Side-chain swaps in a nanobody against a DUF6881 protein

The target is the DUF6881 domain-containing protein from Zooshikella ganghwensis.

Target sequence, possibly a single domain of the protein: MNYIKARWLHSDKDYPYLIYSEFSEDRYETRKVEVFYNNEYGFASEYKHTAKTRLGLAPIPSIQELQSNPEFEVGILTKEQFENIWITAINQ

Starting nanobody, numbered sequentially along the chain like the target: QVQLVESGGGLVQPGGSLRLSCAASRSLSSIYLVGWYRQAPGKERESVASHTSSGRINYADSVKGRFTISRDNAKNTVYLQMNSLKPEDTAVYYCTTILIFMSDESWGQGTQVTVSS

Here is the predicted structure of the unmutated complex.
Amino acid sequence: MNYIKARWLHSDKDYPYLIYSEFSEDRYETRKVEVFYNNEYGFASEYKHTAKTRLGLAPIPSIQELQSNPEFEVGILTKEQFENIWITAINQ
Amino acid sequence: QVQLVESGGGLVQPGGSLRLSCAASRSLSSIYLVGWYRQAPGKERESVASHTSSGRINYADSVKGRFTISRDNAKNTVYLQMNSLKPEDTAVYYCTTILIFMSDESWGQGTQVTVSS
Repeated sequence: MNYIKARWLHSDKDYPYLIYSEFSEDRYETRKVEVFYNNEYGFASEYKHTAKTRLGLAPIPSIQELQSNPEFEVGILTKEQFENIWITAINQ
Repeated sequence: QVQLVESGGGLVQPGGSLRLSCAASRSLSSIYLVGWYRQAPGKERESVASHTSSGRINYADSVKGRFTISRDNAKNTVYLQMNSLKPEDTAVYYCTTILIFMSDESWGQGTQVTVSS
């Protein structure tokens, strides 16, 4: 499993500005936490999701591709760091 | 949501050419995949061409060698150049996008292409 945090640099309030993603070796998401403009949390997994959050349709691009993209600031997370955010999102 | 506006459709004779355009309301840098689909009357919608952010391009076998997908990032516009058109290319053509990380596929309203003598 791989874990990333992406800050999405945009002004569209209908999209999240922070995305925390867990994805497998095939690069498809298995869990996700999104933070929206109003600081509302959304989450998604294979079995459960909030109203506005779903697992992405596309494989996650390579870290190098994401880091070269001017719309994203991307960092690698540990499993523990992701779990802390996941627990926060599901307990809101 | 990404807004997509297609243009460039019309009536053309067999063997002719058309260039479809798709203007996007968002920078193409956040888009993972851009694509063209088409739907003929009474048929299922089918993929025609796609272009990923990594540069991978795919074509349906029925259009390979005749159609070319391209993008102009400065204009936030995707193109489909259609050459050697045949009556079976008659359809409504849709531009589509998938954003990086996102779950929804955005679609335009479509543009009609009619190939008839």

All structures and binding effects here are computer predictions rather than measurements.

1. The first trial is Leu99Trp, in the binder's CDR3, where the leucine rests against the target's Trp8 and Tyr15. Evaluated in the model, the swap hurts binding. The variant has no reliable placement, so its contacts are unknown, but an indole may be too bulky beside those aromatic rings. The starting design remains the current lead.

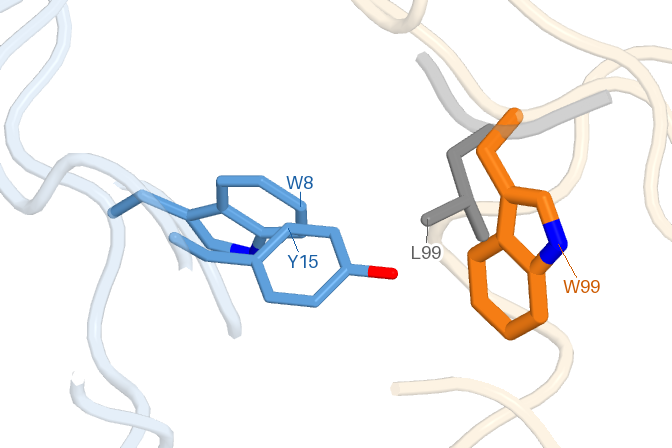
Leu99Trp beside target Trp8 and Tyr15, with the old side chain gray, the new one orange and target residues blue. In every panel, a dashed line is a polar contact in that particular model; some don't hold up in repeat predictions, and the text doesn't count them.

2. Ser103Arg lengthens a CDR3 side chain that lies against the target's Arg54. With the arginine present, the binder's predicted hold stays about the same. It keeps the contact with Arg54 and also reaches the target's Leu57, yet the extra contact brings no clear benefit in this design. The swap is not kept.

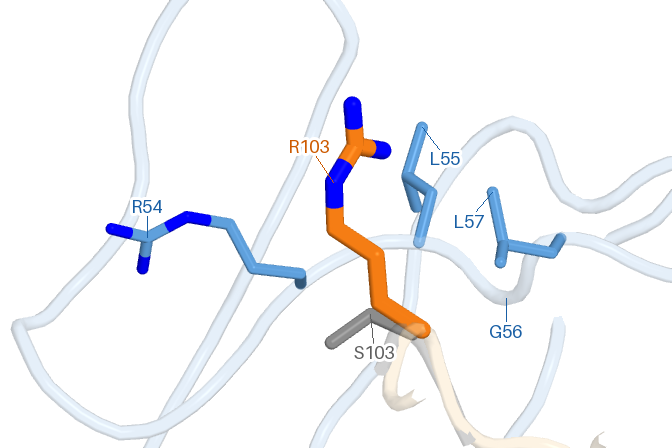
Ser103Arg with target Arg54, Leu55, Gly56 and Leu57.

3. Phe101Leu changes a CDR3 residue whose ring sits among the target's Ile4, Ala6, Ile19, Ile60, Leu66 and Phe72, and whose backbone hydrogen-bonds to target Lys32. The variant is predicted to be a weaker binder than the current lead. Its position on the target is uncertain. Leucine is still hydrophobic, so the likely problem is size and shape: it cannot fill this pocket as the ring does.

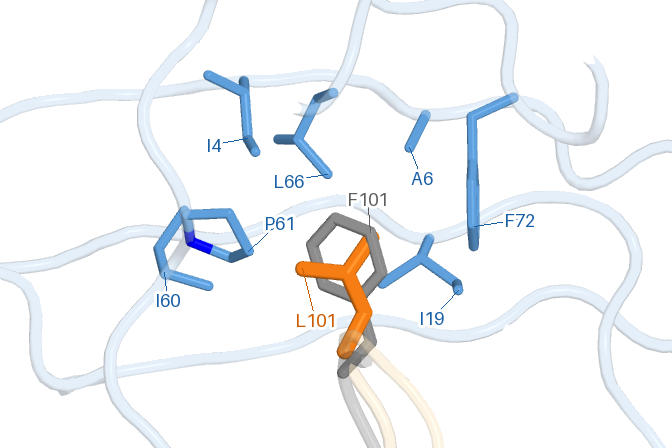
Phe101Leu among target Ile4, Ala6, Ile19, Ile60, Pro61, Leu66 and Phe72.

4. Next comes Ser29Gly/Phe101Arg/Met102Ser. In CDR1, Ser29 hydrogen-bonds to the target's Glu71 and, through backbone, to its Asn69. Phe101 fills the pocket, while Met102 lies against target Trp8, Tyr15 and Pro16 and makes a backbone-to-backbone hydrogen bond with Leu57. Together the swaps badly hurt computed binding, and no dependable complex emerges. A charge in the hydrophobic pocket and the loss of methionine's nonpolar surface are both plausible causes, though this trial cannot separate them.

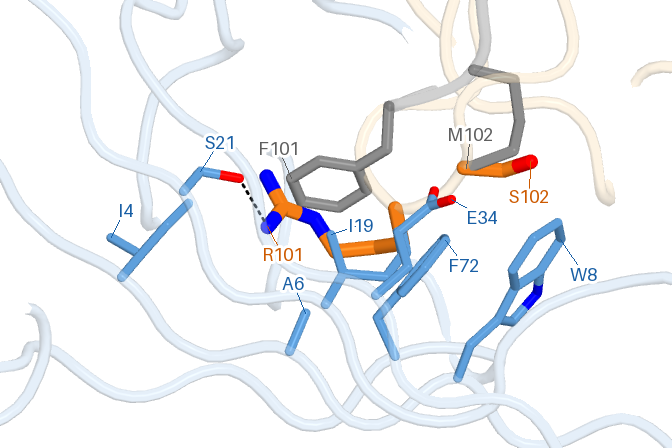
Phe101Arg and Met102Ser with target Ile4, Ala6, Trp8, Ile19, Ser21, Glu34 and Phe72.

5. Ser29Arg/Ser54Thr/Ile98Gln touches all three binding loops. Ser29 bonds to the target's Asn69 and Glu71, Ser54 in CDR2 grazes target Glu65, and Ile98 in CDR3 only brushes target Leu57 and Ala58. With these swaps in place, the modelled grip is essentially unchanged.

Arg29 keeps the backbone bond and trades the Glu71 bond for contact with target Pro70. Thr54 settles against Glu65, and Gln98 stays peripheral. Elsewhere the binder's Ser53 loses its hydrogen bond to Glu65, while its Asp104 gains one to target Tyr15 and its Glu105 meets Leu57. The gains and losses may cancel, and the current lead stays.

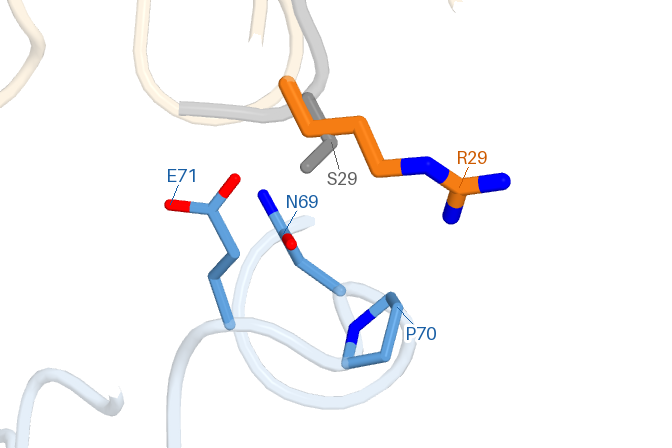
Ser29Arg with target Asn69, Pro70 and Glu71.

6. Phe101Gly removes the binder side chain that fills the pocket around the target's Ile19, Leu66 and Phe72. In the calculation, this variant behaves as a severely compromised binder, with no convincing docked position. Glycine would leave the pocket empty and make CDR3 more flexible, which fits a larger loss than with leucine.

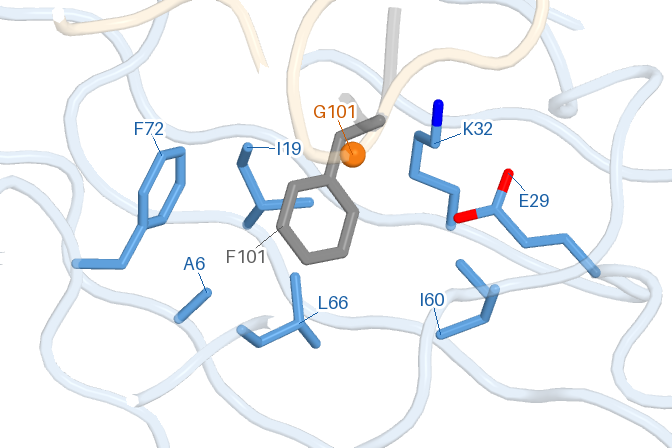
Phe101Gly with target Ala6, Ile19, Glu29, Lys32, Ile60, Leu66 and Phe72.

7. In Tyr32Phe/Ile100Tyr/Ser103Ile, the outgoing CDR1 tyrosine lies against the target's Ala58 and Pro59, the CDR3 isoleucine against its Pro61 and Phe72, and the serine against its Arg54. The combination greatly harms predicted binding, and the model cannot place the variant with confidence. Tyrosine may be too large for position 100, but the lost hydroxyl at 32 or the branched side chain at 103 could also contribute.

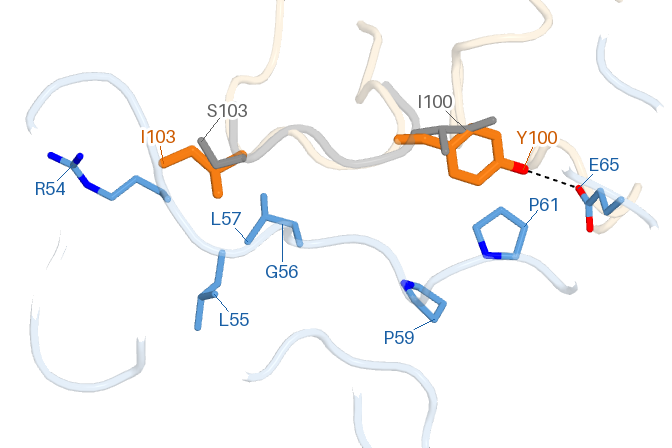
Ile100Tyr and Ser103Ile with target Arg54, Leu55, Gly56, Leu57, Pro59, Pro61 and Glu65.

8. Ser29Arg now appears alone, replacing the serine that bonds to the target's Asn69 and Glu71. The hold is expected to remain much as it is. Again the backbone bond to Asn69 survives, and the arginine leans on target Pro70 without forming a salt bridge to Glu71. The serine hydroxyl therefore seems replaceable, and a positive charge offers no evident advantage. The starting design is still the current lead.

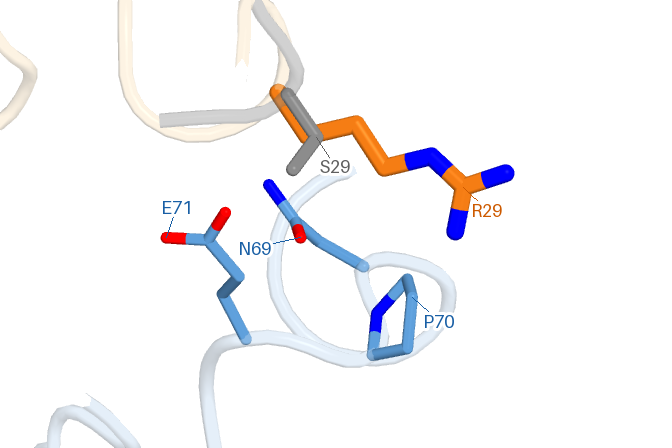
Ser29Arg on its own, with target Asn69, Pro70 and Glu71.

9. Ser54Gly/Ile100Leu/Asp104Glu makes three modest changes. Ser54 skims the target's Glu65, Ile100 sits against its Pro61 and Phe72, and Asp104 in CDR3 has only glancing contact with its Leu57. The variant comes out as an improved binder in the prediction and becomes the current lead.

Gly54 remains marginal, Leu100 keeps the isoleucine's partners, and Glu104 hydrogen-bonds to target Tyr15, while the binder's Ser29 loses its bond to Glu71. Glutamate's longer reach may help, as may leucine's different branching, but no single swap can be credited.

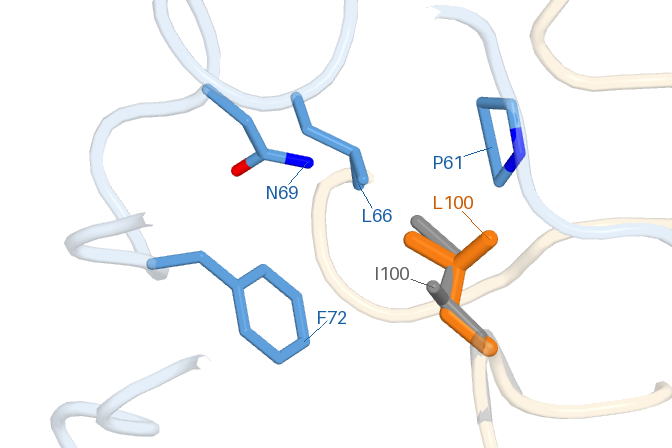
Ile100Leu with target Pro61, Leu66, Asn69 and Phe72.

10. Leu100Gln/Phe101Met/Met102Trp rewrites the middle of CDR3. Leu100 contacts the target's Pro61 and Phe72, Phe101 occupies the pocket, and Met102 lies along target Trp8, Tyr15 and Pro16. Modelled binding suffers heavily, and the variant finds no trustworthy pose. A polar amide, a flexible chain in place of a ring and a bulky indole could each disturb this closely fitted hydrophobic stretch.

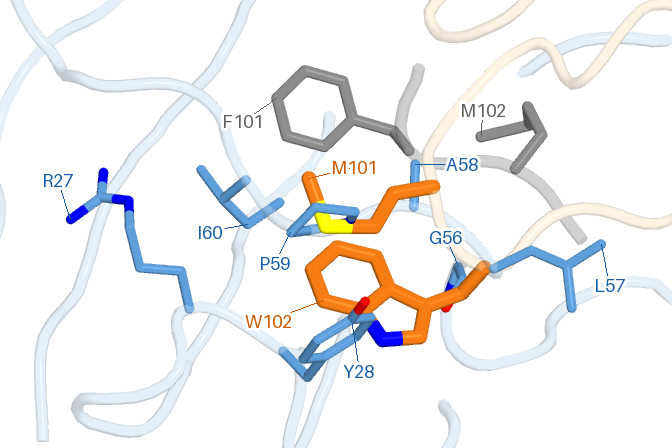
Met102Trp and Phe101Met laid onto the earlier design's pose, with target Arg27, Tyr28, Gly56, Leu57, Ala58, Pro59 and Ile60.

11. Ser53Ile/Leu100Gly/Glu105Asp replaces a CDR2 serine that hydrogen-bonds to the target's Glu65, the leucine against its Pro61 and Phe72, and a CDR3 glutamate that just brushes its Leu57. With all three present, the predicted hold loosens sharply and the binding mode is unresolved. Isoleucine cannot supply the serine's side-chain hydrogen bond, and glycine gives up the leucine's packing, so either or both could explain the loss.

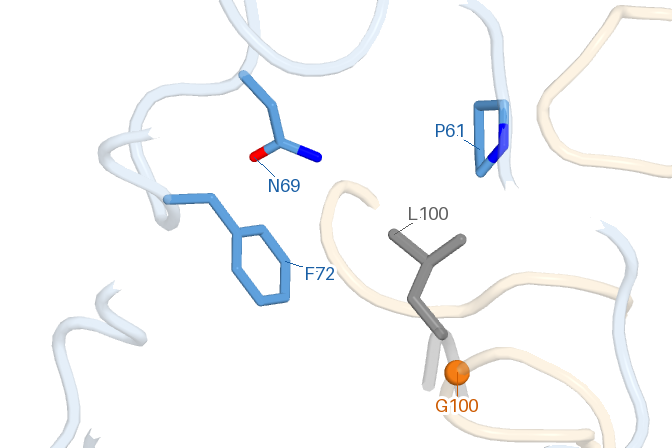
Leu100Gly laid onto the earlier design's pose, with target Pro61, Asn69 and Phe72.

12. Phe101Glu puts a carboxylate in place of the ring that nestles among the target's Ile4, Ile19, Ile60 and their neighbors. The variant is computed to be a far poorer binder, without a reliable pose. Burying a charge among nonpolar side chains is costly, and the nearby target Lys32 apparently does not compensate. As with leucine and glycine, the ring's fit is also lost.

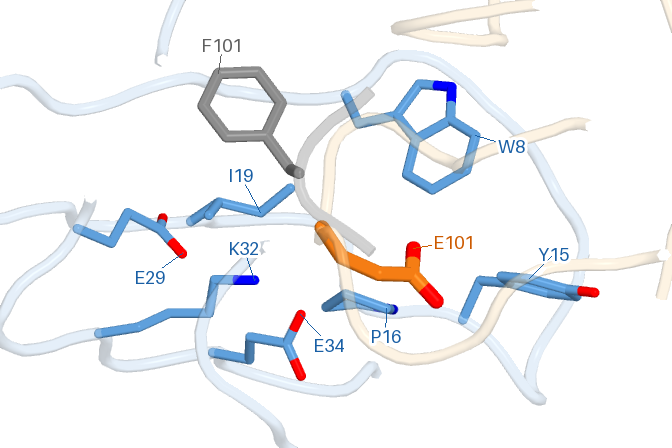
Phe101Glu with target Trp8, Tyr15, Pro16, Ile19, Glu29, Lys32 and Glu34.

13. Tyr32Leu/Met102Phe/Glu105Asp alters the binder's contacts with target Ala58 and Pro59, with Trp8, Tyr15 and Pro16, and, marginally, with Leu57, respectively. This set strongly impairs predicted binding and leaves the placement in doubt. Leucine lacks tyrosine's flat face, and a rigid phenyl ring may not fit where methionine can bend. Neither is tested alone, so these remain suspicions.

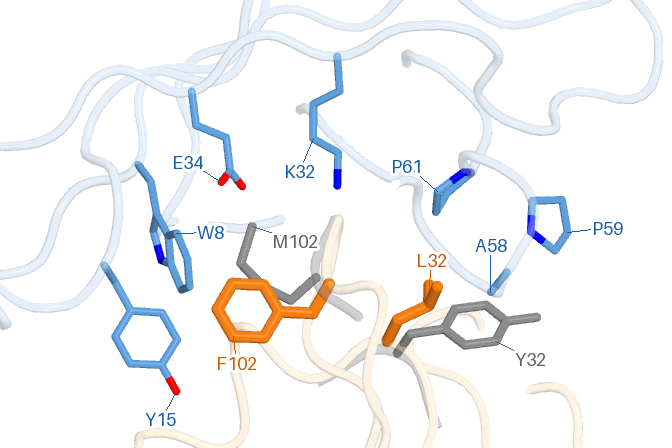
Met102Phe and Tyr32Leu with target Trp8, Tyr15, Lys32, Glu34, Ala58, Pro59 and Pro61.

14. Ser103Arg returns, this time in a binder carrying Gly54, Leu100 and Glu104, where the serine still lies against the target's Arg54. With arginine here, the modelled hold tightens, and the variant becomes the current lead.

Arg103 contacts target Arg54 and Leu57, probably helped by its long aliphatic stem, since its charge is no complement to another arginine. These are the same partners as in trial 2, so they do not explain the different outcome. The benefit seems to depend on the swaps made in between.

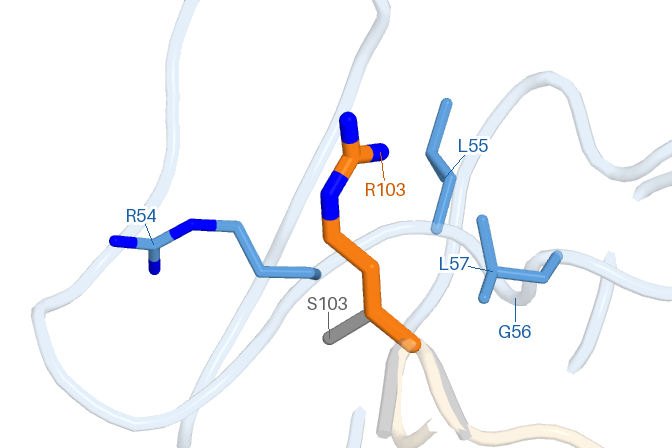
Ser103Arg with target Arg54, Leu55, Gly56 and Leu57.

15. Gly54Ser/Leu100Ile/Arg103Ser restores three starting residues while keeping Glu104. In the current lead, Gly54 makes a backbone hydrogen bond to the target's Glu65, Leu100 contacts its Pro61 and Phe72, and Arg103 spans its Arg54 and Leu57. The variant is predicted to bind much more weakly.

Ser54 only grazes Glu65, Ile100 keeps the same partners, and both Ser103 and the binder's Ile98 lose their packing against Leu57. The binder's Ser29 regains its bond to target Glu71, evidently to little avail. Glu104 alone thus appears insufficient to account for the progress so far.

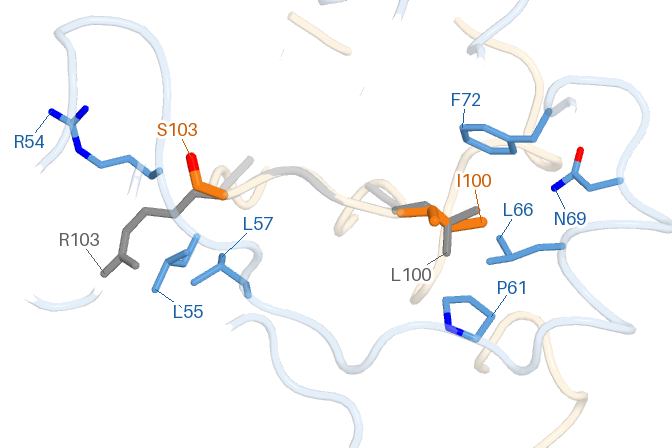
Leu100Ile and Arg103Ser with target Arg54, Leu55, Leu57, Pro61, Leu66, Asn69 and Phe72.

16. Leu100Arg changes only the binder residue resting on the target's Pro61 and Phe72. In the model, the swap does great damage to binding, and no credible pose results. A long, charged side chain is probably a poor match for this compact nonpolar patch.

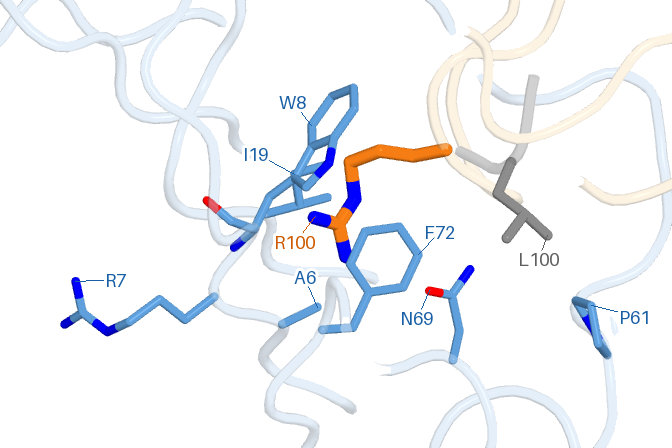
Leu100Arg with target Ala6, Arg7, Trp8, Ile19, Pro61, Asn69 and Phe72.

17. Leu100Phe offers the same target residues, Pro61 and Phe72, an aromatic ring in place of leucine. With phenylalanine present, the grip is expected to slacken greatly.

The ring still contacts both partners, but the binder's Arg26 loses a salt bridge to target Glu71 as its Ser29 picks up a hydrogen bond there. The extra bulk may shift how neighboring CDR1 sits. Hydrophobicity alone does not seem to be enough at position 100.

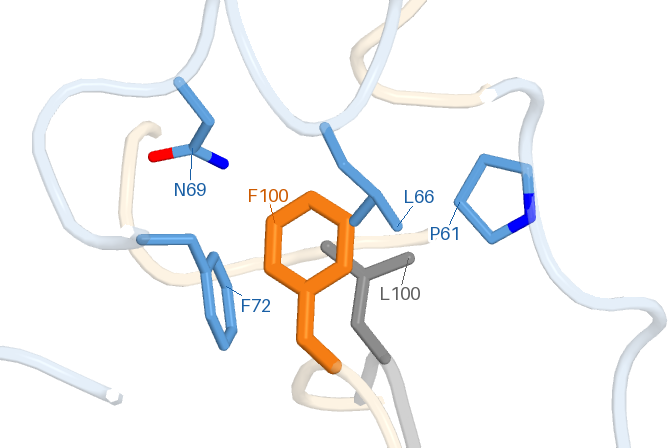
Leu100Phe with target Pro61, Leu66, Asn69 and Phe72.

18. Ser29Phe replaces a CDR1 serine that, in the current lead, makes only a backbone hydrogen bond to the target's Asn69. The variant behaves as a stronger binder in the prediction and takes over as the current lead.

Phe29 retains that bond and lays its ring across target Asn69, Pro70 and Glu71. Aromatic rings often stack well on proline, and the broad face probably covers this loop better than serine or arginine, though arginine was tried only in the starting background.

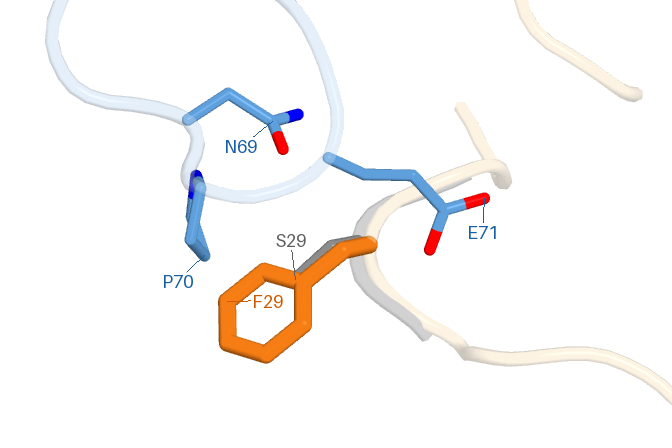
Ser29Phe with target Asn69, Pro70 and Glu71.

19. Ser27Gly removes a CDR1 side chain that hydrogen-bonds to the target's Glu71. The swap hurts computed binding and is not kept. Gly27 makes only faint contact with Glu71, so the lost bond is the likely cause, perhaps along with added flexibility in the loop.

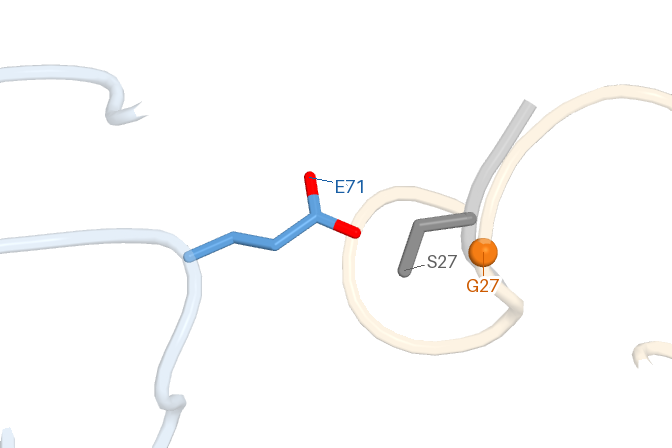
Ser27Gly with target Glu71.

The best design is the one from trial 18, carrying Ser29Phe/Ser54Gly/Ile100Leu/Ser103Arg/Asp104Glu. It is predicted to bind far better than the starting nanobody, with a confidently modelled interface.

Final sequence: QVQLVESGGGLVQPGGSLRLSCAASRSLFSIYLVGWYRQAPGKERESVASHTSGGRINYADSVKGRFTISRDNAKNTVYLQMNSLKPEDTAVYYCTTILLFMREESWGQGTQVTVSS

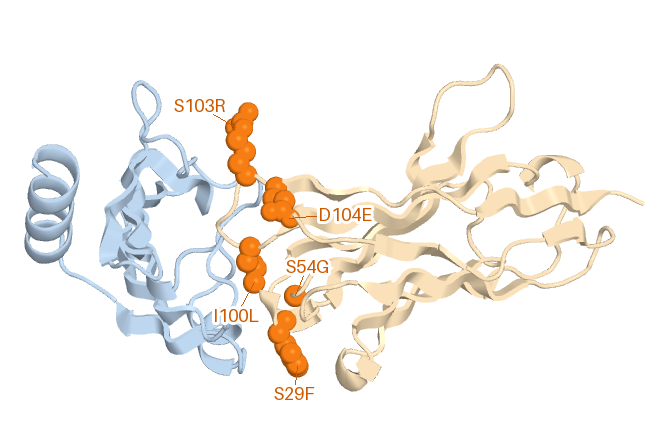
The final complex, with the target pale blue, the binder pale orange and the side chains that differ from the start as orange spheres.

Against this target, the predictions favor a closely fitted hydrophobic stretch in CDR3. Its anchor is Phe101, in the pocket formed by the target's Ile4, Ala6, Ile19, Ile60, Leu66 and Phe72. Beside it they favor a medium aliphatic side chain at binder position 100, leucine in the best design, against target Pro61 and Phe72, and leucine over tryptophan at 99, near target Tyr15. The binder's Met102 and Tyr32 look worth keeping, although they were changed only in combination with other residues.

Around that core, the predictions favor an aromatic ring at binder position 29 over target Pro70, and a hydrogen-bonding serine at 27 for target Glu71. The binder's Arg26 forms salt bridges with target Asp12 and Glu71, but was never varied. Arg103, reaching target Leu57, helps in the company of Gly54, Leu100 and Glu104, whose individual contributions remain unresolved. The changes to avoid, by these predictions, are shrinking the anchor at 101, putting a charge at 100 or 101, crowding 99 or 100 with an aromatic ring, and stripping the side chain from 27.